Ranking nanobody variants against a DUF4440 domain protein

The target is a DUF4440 domain-containing protein from Pseudomonadota, possibly a single domain of a longer chain. The site combines a helix face, a glycine-rich loop and a hydrophobic patch that extends onto the strands.

Target sequence: MTLQALQAAVADLNLRWDAAFNRGDAAALAALYDEQGAVLPAGGNAALGSAQIEALFAGAIDQGLHNHRIEQHAVIGDSEVATQRGRWSAQANGEGGLQTFSGHLTMVYRRQPDRSWRLITHIWN

Starting nanobody: EVQLVESGGGLVQPGGSLRLSCAASGFTFEKYAMSWVRQAPGKGLEWVAVIFPFDGSTDYVDSVKGRFTISRDNAKKSLYLQMNSLRAEDTAVYYCARTFFFGNPRRLNFDVRGQGTLVTVSS

In silico complex, binder last:
């Protein structure tokens, strides 16, 4: 698998991730992850497995977080395992008006037998 | 409607103890990080402590470490703050707050807070 093909596959996954979050579809978000996947939010608490991951993002959507965007900076890997380094941003209305949240992220993917990719680890700061 | 109602404040002498409670309703309490924040007379808000969902890990502002303990009871939809070895500087209105998922609690990133409960530490 070429680096360019890998970069394009990750870019597609980023667009699908942002689209699912921004339409409020926590189930579609959780479906992007492996059943044993892990999400590690800033501040330390992990969501482990599909049910916790869906619940975590459903909570974020319920708080009115919106306009999530992933900015892909680097991709490395092979045909079996890939990772990206990037940035993320999102917005919500809180006390005092619109707040913007942003940071760095790393996502790790494993290739599936059907040639699709699933997230196995997702962390941000 | 999301609601957070604090109770348990009062007047206490230095070195004393109080336990604050927060009753939550209108949301799935166990899925959210919850914080205590406080406002001393004439001051801005200060973050005090956070408890995270799932594994229940906690964090505290340095000035209360070893004296305060945050805890939660998900079945009762309740958040608690056990305050021991109280000092005059702990005098404040204490608020229960629901922390933004993407936010940093140390930066006061919360979307909902209660009306507060007053703690006065005085001789």
């Amino acid at each position: 698998m070429t680096l360019q093909a890998l970069q394009a596959a990750v870019a597609d996954l980023n667009l699908r991730w942002d689209a699912a979050f921004n339409r409020g579809d926590a189930a579609a978000l959780a479906a992007l992850y492996d059943e044993q996947g892990a999400v590690l939010p800033a501040g330390g608490n992990a969501a482990l497995g599909s049910a916790q991951i869906e619940a975590l993002f459903a909570g974020a959507i319920d708080q009115g977080l919106h306009n999530h965007r992933i900015e892909q900076h680097a991709v490395i890997g092979d045909s079996e395992v890939a990772t990206q380094r990037g940035r993320w941003s999102a917005q919500a209305n809180g006390e005092g008006g619109l707040q913007t949240f942003s940071g760095h992220l790393t996502m790790v993917y494993r290739r599936q037998p059907d040639r699709s990719w699933r997230l196995i680890t997702h962390i941000w700061n | 409607e999301v609601q957070l109602v604090e109770s348990g404040g009062g007047l206490v002498q230095p070195g004393g103890s109080l336990r604050l409670s927060c009753a939550a309703s209108g949301f799935t309490f166990e899925k959210y990080a919850m914080s205590w924040v406080r406002q001393a007379p004439g001051k801005g808000l200060e973050w005090v402590a956070v408890i995270f969902p799932f594994d229940g890990s906690t964090d505290y502002v340095d000035s209360v470490k070893g004296r305060f303990t945050i805890s939660r009871d998900n079945a009762k939809k309740s958040l608690y703050l056990q305050m021991n070895s109280l000092r005059a500087e702990d005098t404040a209105v204490y608020y229960c707050a629901r922390t933004f998922f993407f936010g940093n609690p140390r930066r006061l990133n919360f979307d909902v807070r209660g009306q507060g409960t007053l703690v006065t530490v005085s001789s």

All structures and effects on binding described here are computed predictions, with no laboratory measurement behind them. Numbering is sequential along each chain and follows no antibody scheme.

In the starting model, the binder's CDR3 sets Phe100, Phe101 and Phe102 against the helix and hydrophobic patch, and hydrogen bonds to target Gln63. CDR1 also rests on the helix, while CDR2 covers the target loop around Gly43 to Asn45. Each mutant is made from and compared with the baseline, meaning the best design so far.

The CDR3 mutant p.Asp111Pro ranks worse. Asp111 packs against target Gln63 and hydrogen bonds to it, whereas the proline mutant cannot be placed on the target with confidence. Proline has no side-chain acceptor and restricts the backbone, and either could be responsible.

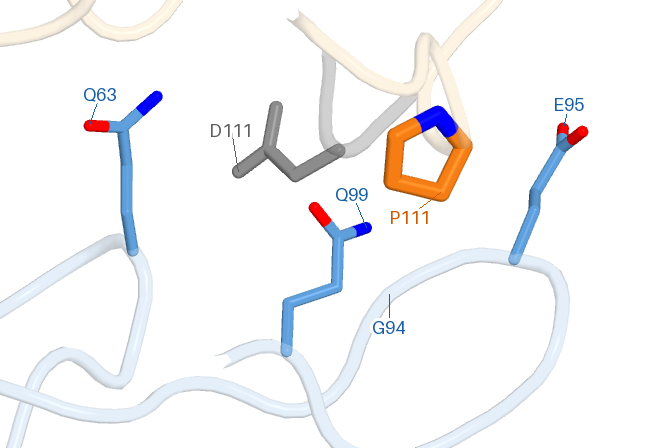
Here p.Asp111Pro is laid onto the baseline pose near target Gln63 and Gln99, with the old side chain gray, the new one orange and target residues blue. These views use one predicted model apiece and draw its polar contacts as dashes; the text counts only contacts that most of the models share.

In CDR2, p.Phe52Tyr has a neutral predicted effect, so the baseline stays. Phe52 lies against target Gly43 and Asn45. Tyrosine lies against Gly43 and Gly44 and hydrogen bonds to the Gly43 backbone. Glycines leave the backbone exposed for a flat ring to cover, which may matter more than the added bond.

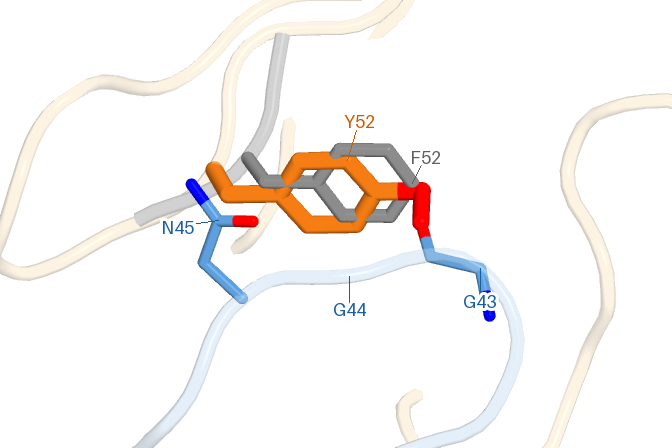
The p.Phe52Tyr mutation is shown with target Gly43, Gly44 and Asn45.

With p.Phe52Arg, the predicted effect is negative. The ring that covers target Gly43 and Asn45 gives way to a flexible, charged chain, and no reliable binding arrangement emerges. This stretch of loop has no acidic partner for arginine, a plausible reason for the poor fit.

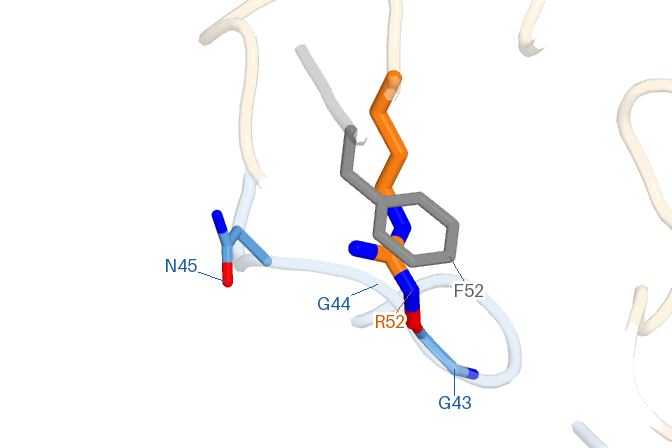
Target Gly43, Gly44 and Asn45 appear beside p.Phe52Arg.

The mutant p.Phe52Pro ranks worse. Its position on the target is also uncertain. Proline probably cannot reach across target Gly43 and Asn45 as phenylalanine does, and it may distort CDR2 next to the binder's existing Pro53.

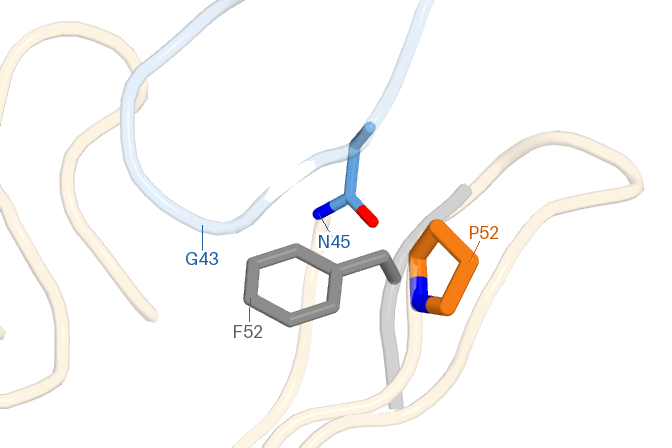
This view shows p.Phe52Pro with target Gly43 and Asn45.

Back in CDR3, p.Asp111Leu has a negative predicted effect. Leucine gives up the hydrogen bond to target Gln63 and settles against target Ala92 and Phe101. Binder Phe102 gains a backbone hydrogen bond to target Trp124, but CDR1 and CDR2 lose some packing. The new hydrophobic contact apparently does not make up for the polar one it replaces.

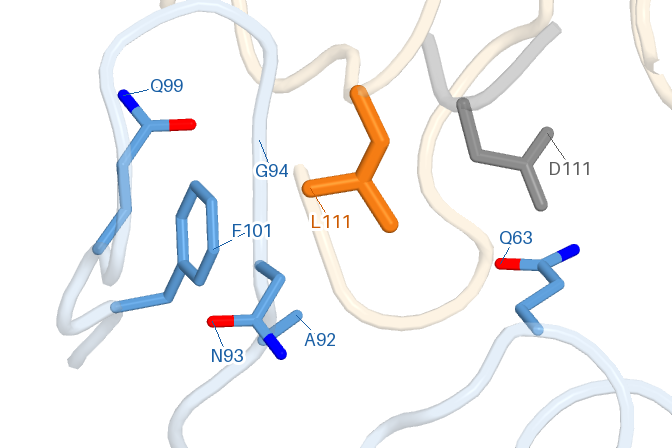
The p.Asp111Leu mutation is drawn with target Gln63, Ala92 and Phe101.

For p.Phe52Gln, the ranking is worse. Glutamine hydrogen bonds to the backbone of target Gly43 and touches Gly44, but the ring's packing on Gly43 and Asn45 is gone. Nearby, binder Phe54 loses target Ala47 and Gln52. Tyrosine bonds to the same backbone without a penalty, which suggests that the ring is what counts.

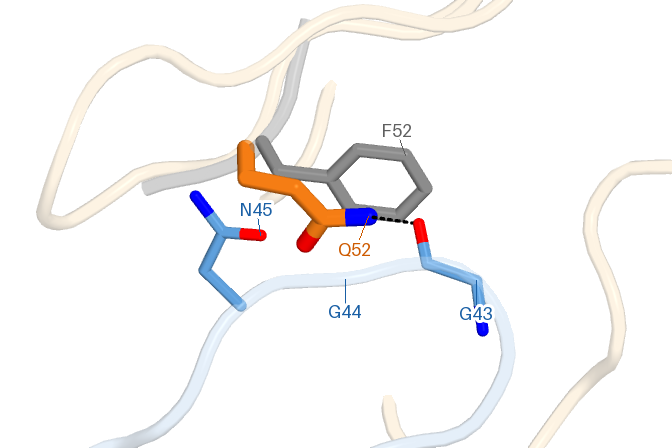
Target Gly43, Gly44 and Asn45 are shown around p.Phe52Gln.

The CDR3 mutation p.Phe110His leaves the ranking about the same and is not kept. Both rings only graze target Glu95, so this side chain seems peripheral. New packing elsewhere, of binder Phe54 on target Ala55 and binder Pro105 on target Gly43, brings no clear benefit.

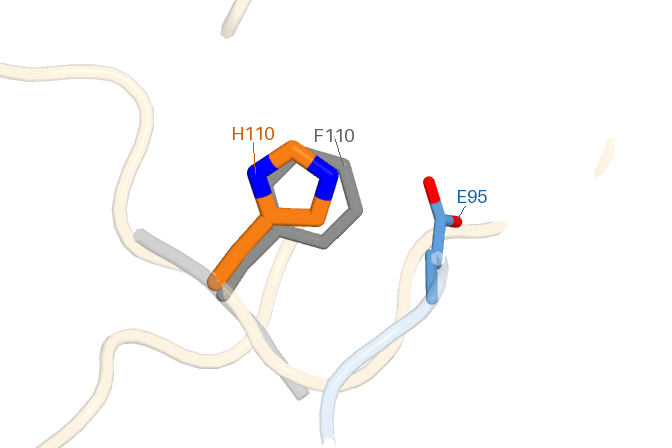
This close-up shows p.Phe110His and target Glu95.

The predicted effect of p.Phe100Glu is strongly negative. In CDR3, Phe100 nestles among target Gln63, Leu65, Ala92 and Phe101, while the glutamate mutant yields no dependable complex. The likely cost is both the lost ring and the need to strip water from a charge on a mostly nonpolar surface.

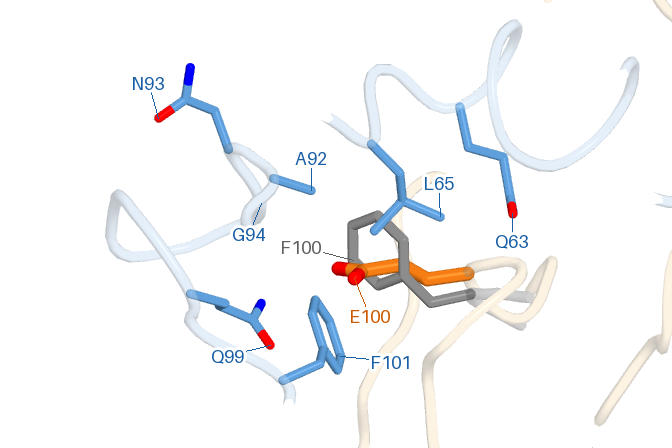
Here p.Phe100Glu is laid onto the baseline pose beside target Gln63, Leu65, Ala92 and Phe101.

At the base of CDR3, p.Arg98Leu ranks far worse. Arg98 forms a salt bridge with target Asp62, which leucine cannot do, and the mutant has no confidently modelled placement. The charge pair may help orient the binder, although arginine could also be supporting the shape of CDR3.

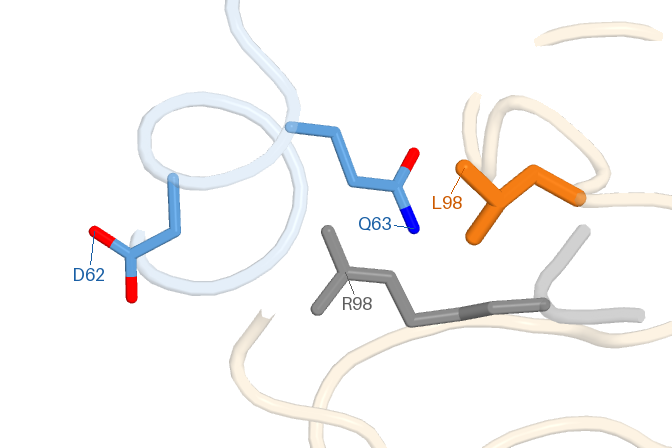
The p.Arg98Leu mutation appears with target Asp62 and Gln63.

With p.Gly103Tyr in CDR3, the predicted effect is neutral, and glycine stays. Where glycine only brushes target Phe101, tyrosine packs against it and Trp88. Hydrogen bonds appear elsewhere to target Asn45 and Trp124, but binder Phe101 loses its backbone bond to target Gln63, and CDR1 and CDR2 shed some packing. The gains and losses may simply cancel.

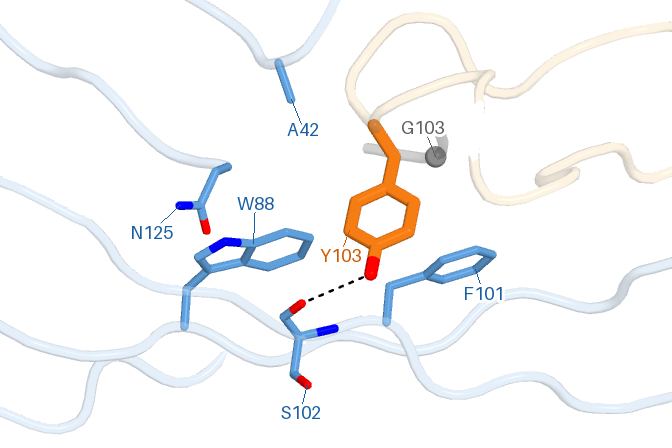
Target Ala42, Trp88 and Phe101 are drawn around p.Gly103Tyr.

The CDR3 mutant p.Phe101Ile ranks far better and becomes the baseline. Isoleucine keeps the packing on target Leu56 and Ala60 and the backbone hydrogen bond to Gln63, and adds contact with Gly59. Binder Phe54 picks up target Ala55, while binder Asp55 loses its hydrogen bond to target Asn45. A compact, branched side chain probably sits more snugly against this helix, though such modest contact changes do not fully explain so large a gain.

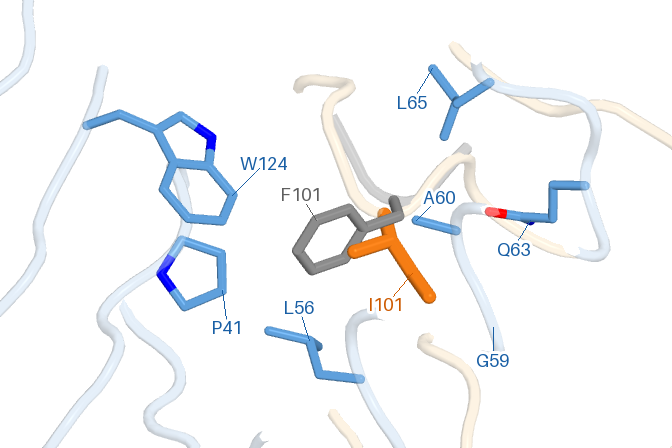
The p.Phe101Ile mutation is shown with target Leu56, Gly59, Ala60 and Gln63.

On this baseline, p.Phe52Trp ranks about the same and is not carried forward. Tryptophan retains target Gly43 and Asn45 and also covers Gly44, and binder Asp55 recovers its bond to target Asn45. The position seems to need an aromatic face, with little to gain from a bigger one.

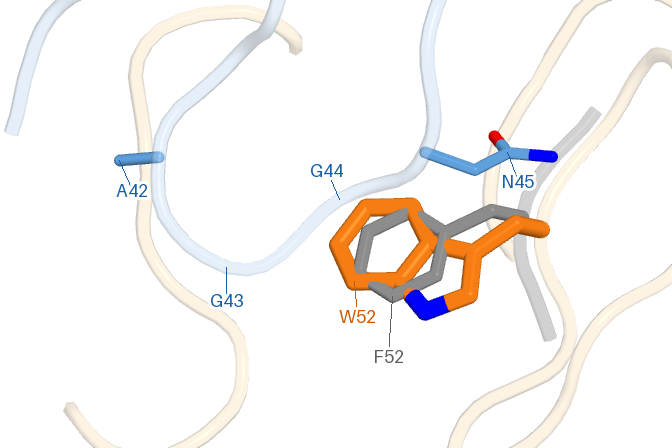
This view shows p.Phe52Trp beside target Ala42 through Asn45.

For p.Asp111Glu, the predicted effect is strongly negative. The charge is unchanged, yet glutamate loses the hydrogen bond to target Gln63 and finds no lasting contact in its place. Binder Lys31 and Phe54 also lose target Ala55 and Ala47, respectively, despite some new contacts along the target loop. Together with proline and leucine, this points to a need for aspartate's particular reach and polarity.

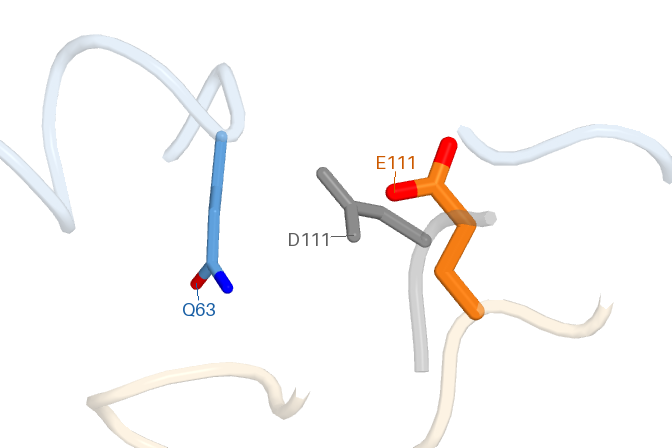
Target Gln63 is shown next to p.Asp111Glu.

The CDR3 mutation p.Asn109Asp has a positive predicted effect and joins Ile101 in the baseline. Aspartate still rests on target Phe101 and now hydrogen bonds to target Gln99, perhaps because a carboxylate is a stronger acceptor than an amide of similar size. Other changes may contribute: binder Asp55 bonds to target Asn45 again and binder Phe102 reaches target Ala60, although binder Tyr32 loses its bond to target Asp62.

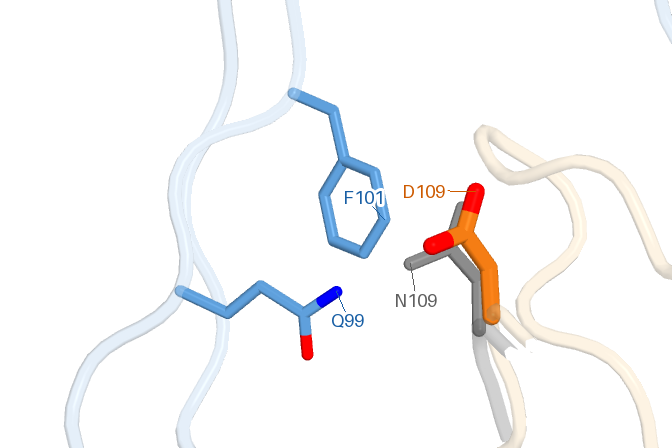
The p.Asn109Asp mutation is drawn with target Gln99 and Phe101.

With p.Phe100Trp, the design ranks better, and the mutation is kept. Tryptophan meets the same target residues as phenylalanine, namely Gln63, Leu65, Ala92 and Phe101, so the partners alone do not explain the gain. The larger ring may cover them more fully. Meanwhile, binder Arg106 gains a hydrogen bond to the backbone of target Gly43, and binder Pro53 loses its backbone bond to target Asn45.

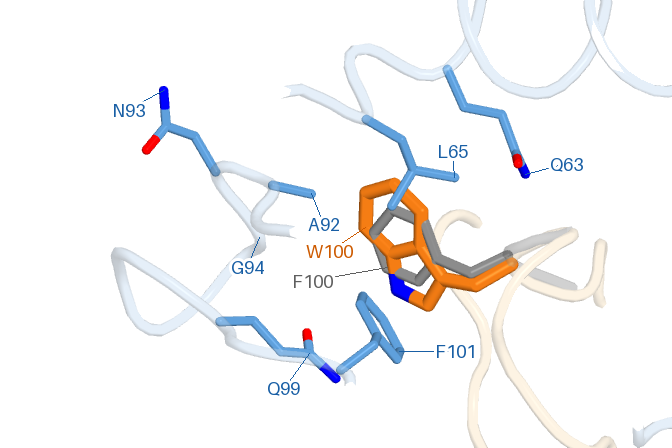
Target Gln63, Leu65, Ala92 and Phe101 appear around p.Phe100Trp.

Made on the updated baseline, p.Gly103Tyr ranks far worse and is dropped. Glycine makes only glancing contact with target Ala42, Gly43 and Phe101. Tyrosine again packs against target Trp88 and Phe101, and binder Phe102 gains a backbone hydrogen bond to target Trp124, none of which accounts for the fall. Since the same mutation is neutral in the starting design, the altered CDR3 may have less room or depend more on glycine's flexibility.

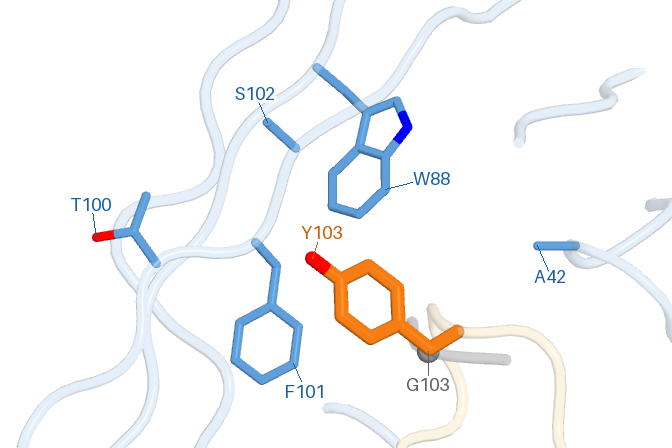
This close-up shows p.Gly103Tyr with target Ala42, Trp88 and Phe101.

The best design overall is p.Phe100Trp/p.Phe101Ile/p.Asn109Asp, which ranks far better than the start and has a confidently predicted interface.

Its sequence is: EVQLVESGGGLVQPGGSLRLSCAASGFTFEKYAMSWVRQAPGKGLEWVAVIFPFDGSTDYVDSVKGRFTISRDNAKKSLYLQMNSLRAEDTAVYYCARTWIFGNPRRLDFDVRGQGTLVTVSS

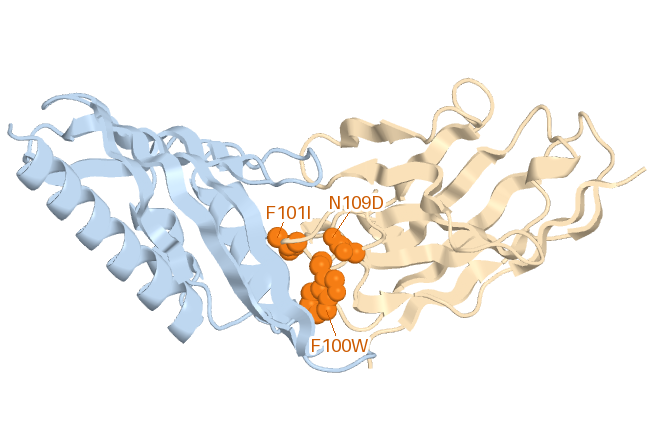
The whole final complex is shown with the target pale blue, the binder pale orange and the side chains that differ from the start as orange spheres.

For this target, the predictions favor a hydrophobic CDR3 with each side chain matched to its place. That means a large aromatic at binder position 100 against target Leu65, Ala92 and Phe101, and a compact isoleucine at binder position 101 against the helix. Binder Phe102 sits among target Phe21, Trp88 and Trp124 and looks central, though no mutant tests it. In CDR2, position 52 does best with an aromatic ring over the target's glycine-rich loop.

Around that core, the predictions favor binder Asp111 for its hydrogen bond to target Gln63, which the backbones of binder Thr99 and Ile101 also engage. They favor binder Arg98 and Asp109 too, although their respective bonds to target Asp62 and Gln99 are not among the final model's contacts. The changes to avoid in the binder are a negative charge at 100, a nonaromatic residue at 52, leucine at 98, even a conservative replacement of Asp111, and a bulky ring in place of Gly103 in the final CDR3.